The target is a protein from Tumebacillus that contains an RNA polymerase sigma factor 70 region 4 type 2 domain, and the sequence shown may be only one domain of it. The site is a largely helical surface rich in basic residues, and the binder is a 65-residue minibinder.

Target sequence: MGMVKRDIDKGRRMADVFDYGSTAALKTALRSLHKLRLSAEQGCPTAQAILIDLKTALGEYKSDEVLGRVVVTDRQKEAIVLHLIDDRSLQETAQLLGVDPTAISHRVASGLKRMMHFLQTGRAA

Starting binder sequence: MTDKELEELMNPGLLKLVKRIARIAKEKGLSFDEAYKVFEANNGGNYDEVEYAEYKSGYELYMAQ

Here is the predicted structure of the unmutated complex.
């Protein structure tokens, strides 16, 4: 594990080691969202901060829709929630949404790219 | 461009979807917009301008080769 140095790793700096520049890291965070939620409920400030960032990027706050372009589309959000957060296969997600599994794969990838851009810059793509 | 090179320029899954739209267009003698509507009837039906723009951009790259 390539953790940050001790002088910068004070717990509240765990968000600084989360690599928003990597789709793989964002996928991992979304797949761990339920664990992050539990940690946040137990008072972990790093988990609370990460959870707010992810929920903002997913458009869970209504003000994001009013502030201009949304971060992810409804199609992208549905695919990410079912496939990554709820851990359903692409085939199961496609069946639930009535959509081609390849289209689900594309929506997840495009949505992750838009979320990553937002988390890095604070702007919707 | 080769399919491998196109895949590197596109988000995962896009080239496969674009090829399906191109096949519909070729088989039925349709424009992109007409073929896209046929494709979308089987993929949710509602217009999504972000997804349309992605598909159109990918289609233009694919058809230029």
């Amino acid at each position: 594990m390539g953790m940050v140095k001790r002088d910068i790793d004070k717990g509240r700096r765990m968000a600084d080691v989360f690599d928003y520049g990597s789709t793989a890291a964002l996928k991992t965070a979304l797949r761990s969202l339920h664990k992050l939620r539990l940690s946040a409920e137990q008072g972990c400030p790093t988990a609370q901060a990460i959870l707010i960032d992810l929920k903002t990027a997913l458009g869970e706050y209504k003000s994001d829709e009013v502030l201009g372009r949304v971060v992810v589309t409804d199609r992208q959000k549905e695919a990410i929630v079912l496939h990554l957060i709820d851990d359903r296969s692409l085939q199961e997600t496609a069946q639930l949404l009535g959509v081609d599994p390849t289209a689900i794969s594309h929506r997840v990838a495009s949505g992750l790219k838009r979320m990553m851009h937002f988390l890095q810059t604070g702007r919707a793509a | 461009m080769t399919d491998k090179e196109l895949e590197e320029l596109m988000n995962p899954g896009l080239l496969k979807l674009v090829k399906r739209i191109a096949r519909i267009a070729k088989e039925k003698g349709l424009s992109f917009d007409e073929a896209y509507k046929v494709f979308e009837a089987n993929n949710g039906g509602n217009y999504d301008e972000v997804e349309y723009a992605e598909y159109k951009s990918g289609y233009e790259l694919y058809m230029a080769q």

On the target, one helix presents T102, A103, S105, H106, R107, A109, S110, K113 and R114. Loop residue D100 precedes it, and T73 and R75 form a neighbouring patch. Every structure and every effect on binding described here comes from computation, not experiment. Each candidate is made from, and compared with, the best design so far, called the parent sequence.

## Candidate 1

The edit is L to F at position 14, in binder helix 2. The variant is predicted to bind the target less avidly than the parent sequence. L14 rests against target H106, whereas the F14 binder has no reliable modelled placement. The larger, rigid ring may fit poorly beside the histidine, and leucine stays.

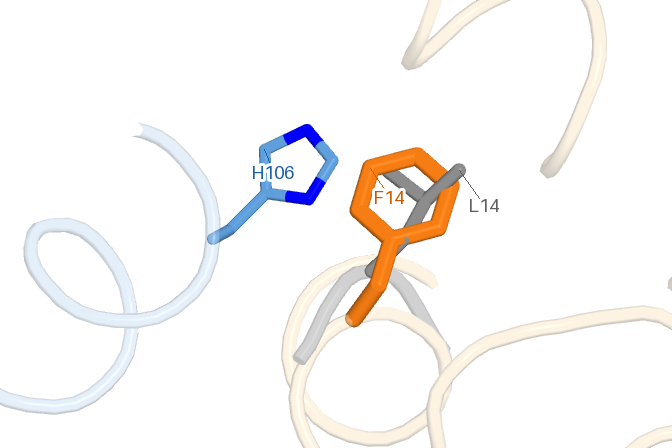
L to F at position 14 beside target H106, with the old side chain gray, the new one orange and target residues blue. In every panel, a dashed line is a polar contact in that particular model; the text follows the consensus of the predictions, so the two can differ.

## Candidate 2

The edit is N to D at loop position 11. Against the target, the variant is predicted to perform far better than the parent sequence. N11 hydrogen-bonds to target S110; D11 instead hydrogen-bonds to H106 and lies against H106 and A109. A carboxylate plausibly suits both the histidine and the positively charged surroundings.

The gain comes despite lost contacts between binder P12 and target A109, binder L17 and target H106, and binder N43 and the target D100 backbone. D11 is carried forward.

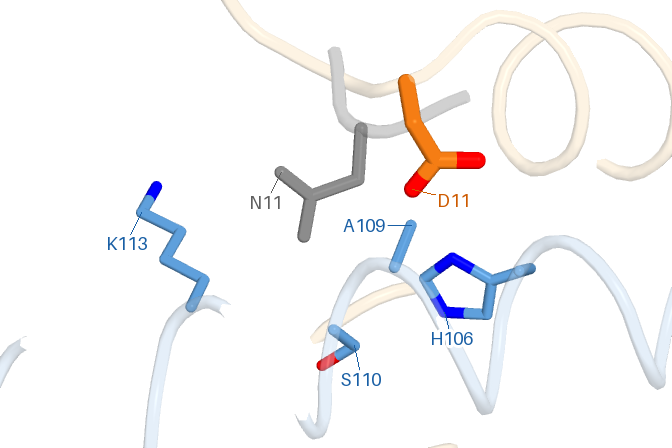
N to D at position 11, with target H106, A109, S110 and K113.

## Candidate 3

Under Y to E at position 47 and D to N at position 48, predicted affinity goes down sharply. In this binder loop, Y47 only grazes target R75, while D48 sits against T73 and R75. The variant cannot be placed with confidence. Neutralising D48 beside an arginine may be costly, as may losing the aromatic ring, and neither edit is kept.

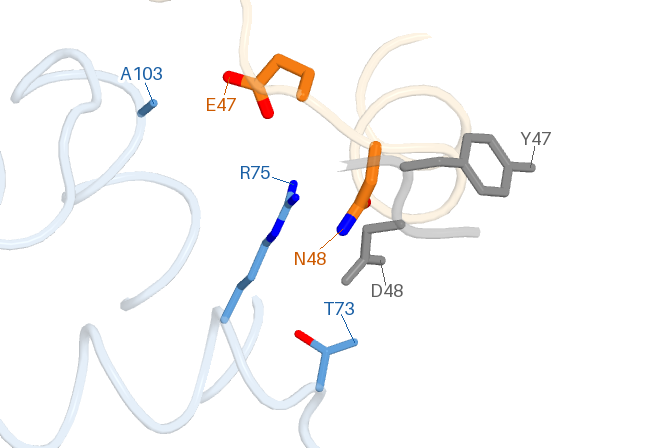
Y to E at position 47 and D to N at position 48, with target T73, R75 and A103.

## Candidate 4

The edits are N to R at loop position 46 and E to T at position 51, in helix 4. Predicted affinity is much worsened. The N46 backbone hydrogen-bonds to target R75, and E51 forms salt bridges with R75 and R107. No dependable complex emerges for the variant. Adding a positive charge while removing a negative one probably disfavors this arginine-rich patch, so the parent sequence stands.

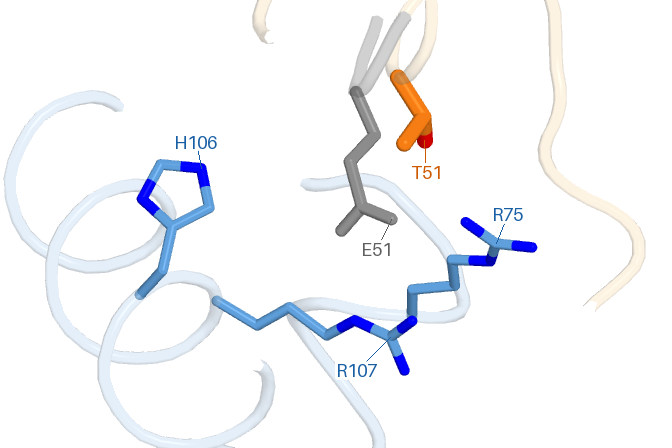
E to T at position 51, with the variant laid onto the earlier design's pose near target R75, H106 and R107.

## Candidate 5

With Y to H at position 47 and E to R at position 54, the variant is expected to bind far less avidly than the parent sequence. Y47 has little contact with the target, but E54, in helix 4, hydrogen-bonds to target H106 and S110. The variant's binding mode is uncertain. Arginine reverses the charge facing a basic helix, a plausible cause, although H47 may contribute. Both edits are dropped.

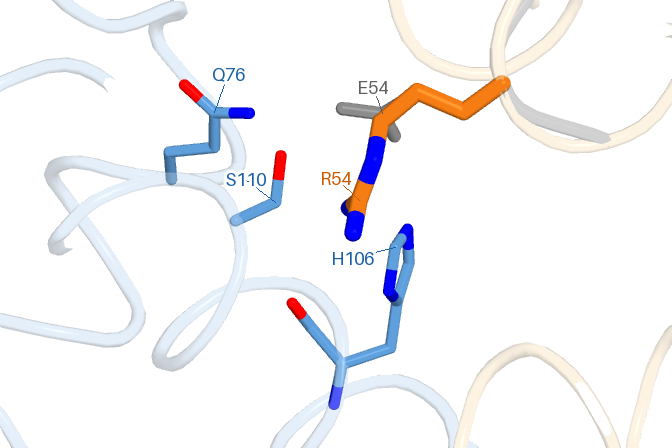
E to R at position 54, with the variant laid onto the earlier design's pose near target Q76, H106 and S110.

## Candidate 6

The edits are L to M at position 17 and V to A at position 50. The variant is predicted to perform far worse than the parent sequence. L17, in helix 2, packs against target T102 and A103, and V50, in helix 4, against T73 and R114. The modelling settles on no convincing arrangement for the variant. A more flexible methionine and a smaller alanine could each loosen the packing, and neither is retained.

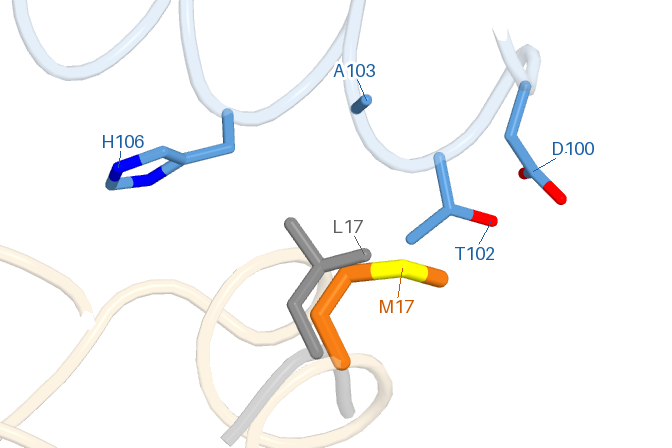
L to M at position 17, with target D100, T102, A103 and H106.

## Candidate 7

Under G to A at position 13 and G to S at position 45, predicted affinity goes up. G13, in helix 2, merely brushes target T102 and H106, whereas A13 packs against S105 and H106. In the loop, G45 grazes target R75 and S45 makes no lasting contact. Binder L17 also regains target H106, and binder R20 adds a hydrogen bond to T102.

The alanine methyl may fill a small gap and steady the helix, but its effect is not separated from that of the serine. Both edits are carried forward.

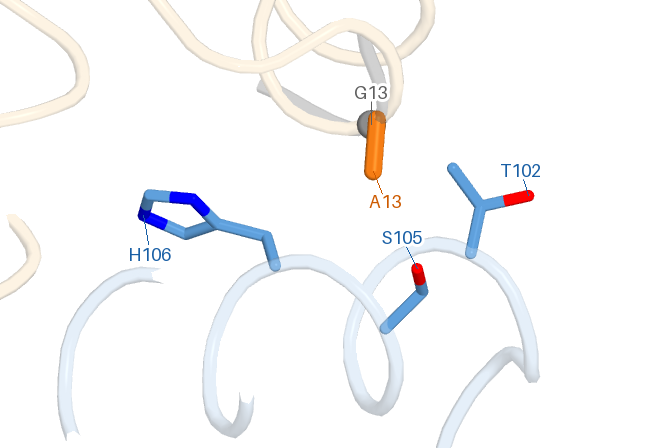
G to A at position 13, with target T102, S105 and H106.

## Candidate 8

The edits are E to Q at position 40, in helix 3, and E to D at position 51. Predicted affinity is greatly reduced. In the parent sequence, both glutamates form salt bridges with target R75, and E51 also pairs with R107. The variant yields no trustworthy pose. Glutamine removes a charge and aspartate shortens the reach of another, so either could weaken the pairing. Both glutamates stay.

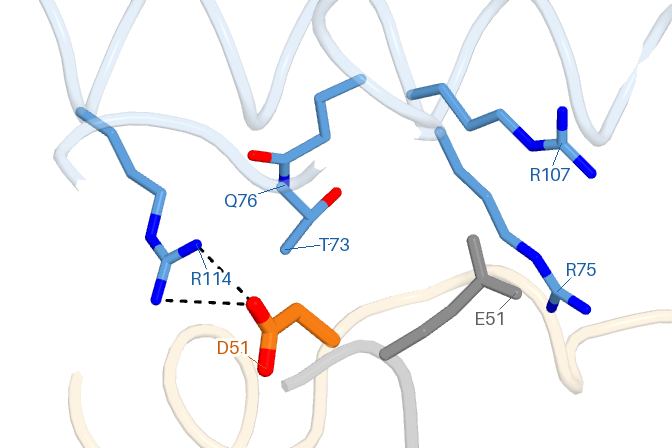
E to D at position 51, with target T73, R75, Q76, R107 and R114.

## Candidate 9

With N to E at position 42 and N to V at position 43, both in helix 3, the variant is predicted to bind more avidly than the parent sequence. Neither N42 nor E42 holds a steady contact. N43 only skims target R107, while V43 packs against D100 and forms a backbone-to-backbone hydrogen bond with it. The contacts of binder L17 with target H106 and of binder R20 with target T102 disappear.

Valine may seat the backbone against the target loop, and E42 may add general charge attraction. The credit cannot be divided, and both edits join the parent sequence.

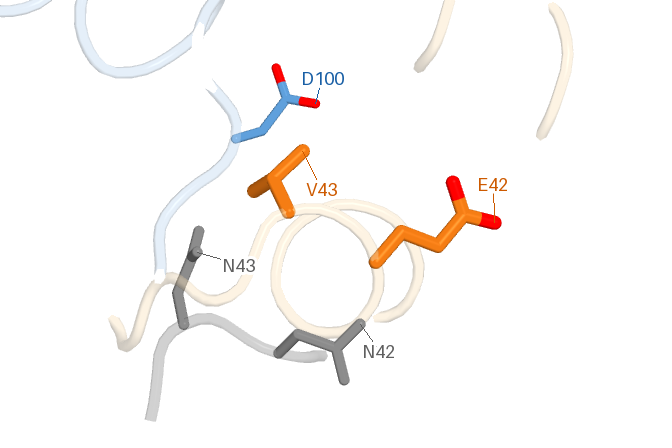
N to E at position 42 and N to V at position 43 near target D100, with the old binder laid onto the new pose.

## Candidate 10

The edits are R to N at position 20, in helix 2, and E to D at position 54. The variant is predicted to perform far worse than the parent sequence. R20 forms a salt bridge with target D100, whereas N20 makes no stable contact. D54 keeps the hydrogen bonds to target H106 and S110 and packs against H106, but lacks the salt bridge that E54 now makes with R114. The lost charge pairs are the likely explanation, and the edits are discarded.

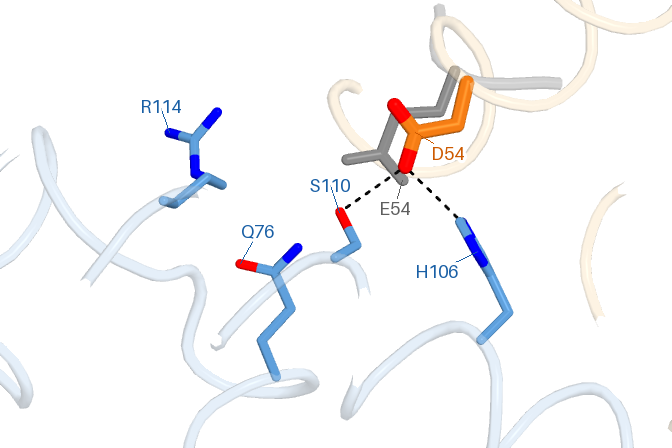
E to D at position 54, with target Q76, H106, S110 and R114.

## Candidate 11

Under D to N at position 11 and A to G at position 13, which restore the starting residues, predicted affinity falls steeply. N11 hydrogen-bonds to target S110 and K113 in place of the D11 contacts with H106 and A109. G13 loses the packing against S105 and H106. Binder P12 regains target A109, and binder L17 trades A103 for H106, evidently without compensating. The result agrees with the benefit of D11 alone in candidate 2, and D11 and A13 remain.

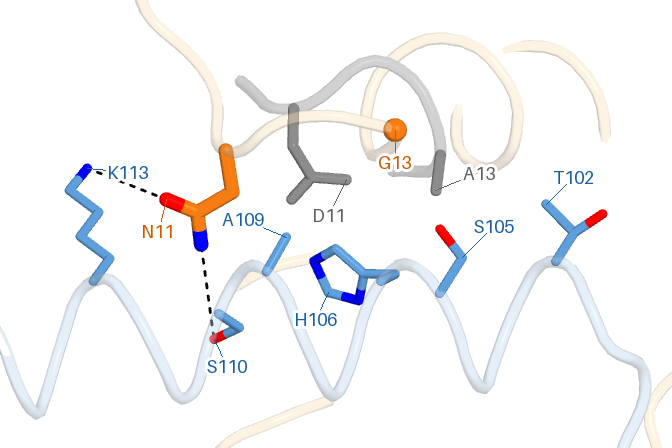
D to N at position 11 and A to G at position 13, with target T102, S105, H106, A109, S110 and K113.

## Candidate 12

The edits are L to Y at position 9, in helix 1, and L to I at position 17. Predicted affinity is much lower. L9 scarcely meets target K113, and Y9 has no consistent contact. I17 still packs against T102 but exchanges A103 for H106.

Binder S45 gains a hydrogen bond to target R75 and binder Y55 packs against H106, yet D11 loses its hydrogen bond to H106 and its contact with A109. That disturbance, which either edit could cause, may account for the drop. Neither is kept.

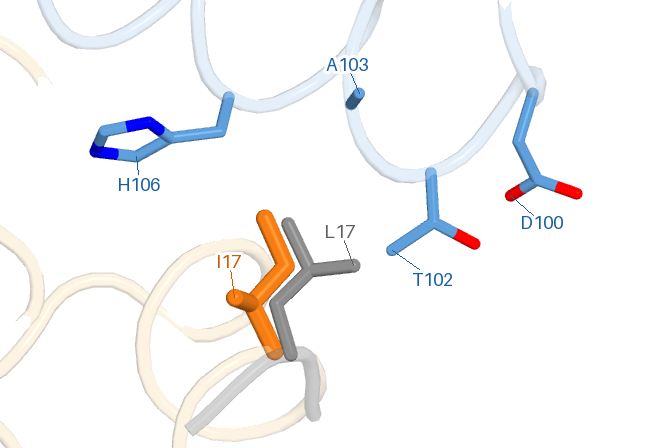
L to I at position 17, with target D100, T102, A103 and H106.

## Candidate 13

With L to T at position 17 and E to M at position 54, the variant is expected to bind far less avidly than the parent sequence. Its position on the target is unresolved. Threonine offers less nonpolar surface for target T102 and A103, and methionine cannot reproduce the polar bonds of E54 to H106, S110 and R114. Either loss might suffice, and the parent sequence is unchanged.

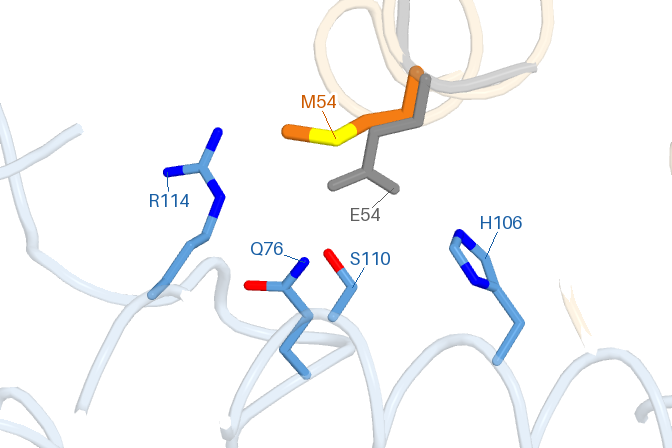
E to M at position 54, with the variant laid onto the earlier design's pose near target Q76, H106, S110 and R114.

## Candidate 14

L to M at position 17 and V to A at position 50 recur, now on the current parent sequence. The variant is predicted to perform worse, though by less than in candidate 6. M17 preserves the packing against target T102 and A103, but A50 only grazes T73 and R114, where V50 packs against T73. Binder E51 stops packing against target R107, while binder S45 gains a hydrogen bond to R75. Looser packing along helix 4 is a possible cause, and the pair is again set aside.

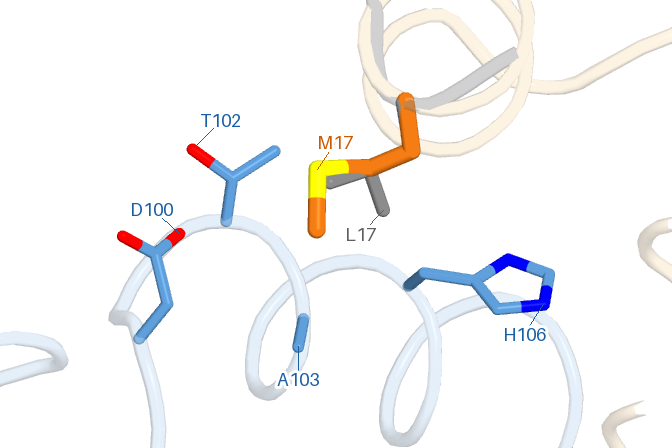
L to M at position 17, with target D100, T102, A103 and H106.

## Candidate 15

Under V to I at position 50 and E to A at position 54, predicted affinity goes down markedly, and no credible complex is obtained. Alanine cannot make the bonds of E54 to target H106, S110 and R114, while isoleucine adds bulk where V50 meets T73. Loss of the glutamate seems the likelier cause, though it is not tested alone. Neither edit is adopted.

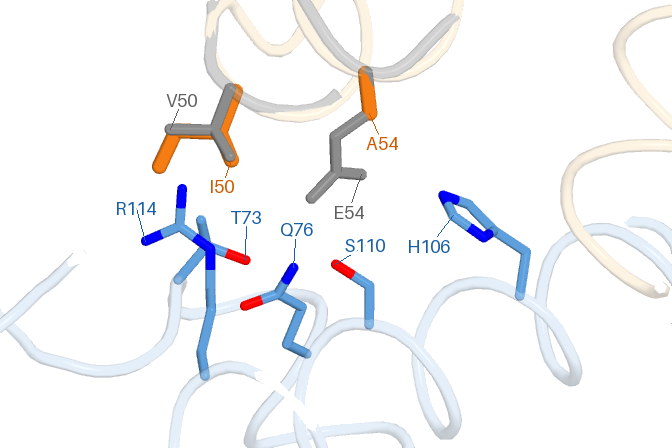
V to I at position 50 and E to A at position 54, with the variant laid onto the earlier design's pose near target T73, Q76, H106, S110 and R114.

## Candidate 16

The edit is Y to F at position 55, in helix 4. Predicted affinity is severely worsened. Y55 makes only glancing contact with target A103 and H106, yet removing its hydroxyl leaves the binder without a well-defined pose. The contacts do not explain so large an effect. Tyrosine stays.

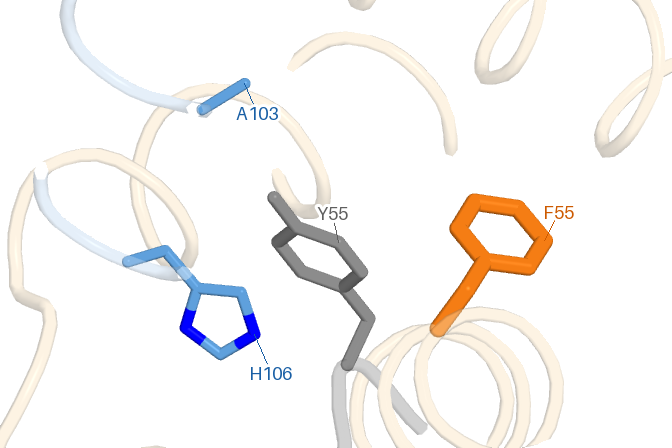
Y to F at position 55, with target A103 and H106.

## Final design and target preferences

The best design overall is candidate 9, which carries D11, A13, E42, V43 and S45. It is predicted to bind far better than the starting binder, with a confidently modelled interface.

Final binder sequence: MTDKELEELMDPALLKLVKRIARIAKEKGLSFDEAYKVFEAEVGSNYDEVEYAEYKSGYELYMAQ

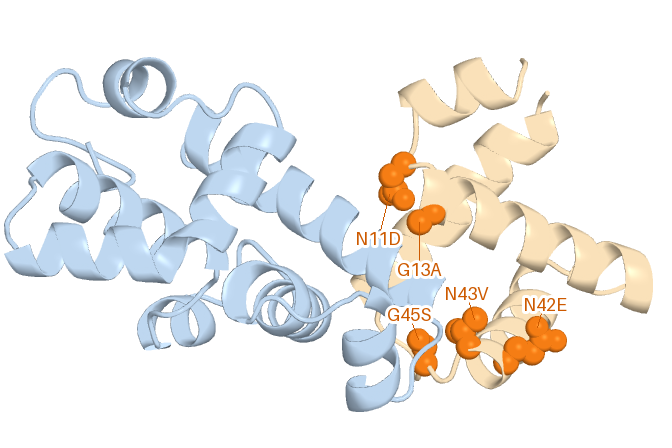
The final complex, with the target pale blue, the binder pale orange and side chains that differ from the start shown as orange spheres.

The predictions favor acidic binder residues along the target's basic surface. D11, the only beneficial edit tested alone, hydrogen-bonds to target H106. Full-length glutamates are preferred at position 51, facing target R107, and position 54, facing H106, S110 and R114, while D48 lies against R75. The target's acidic D100 is met by a salt bridge from binder R20 and by the backbone and side chain of V43. In the final model, binder S45 also hydrogen-bonds to target R107.

Among these polar contacts, the predictions favor closely fitting nonpolar side chains: A13 against target S105 and H106, L14 against H106, L17 against T102 and A103, and V50 against T73.

They disfavor phenylalanine at position 14 or 55. With less certainty, because these edits come in pairs, they also disfavor shortening, neutralising or reversing the interface acids, removing R20, and replacing L17, Y47 or V50.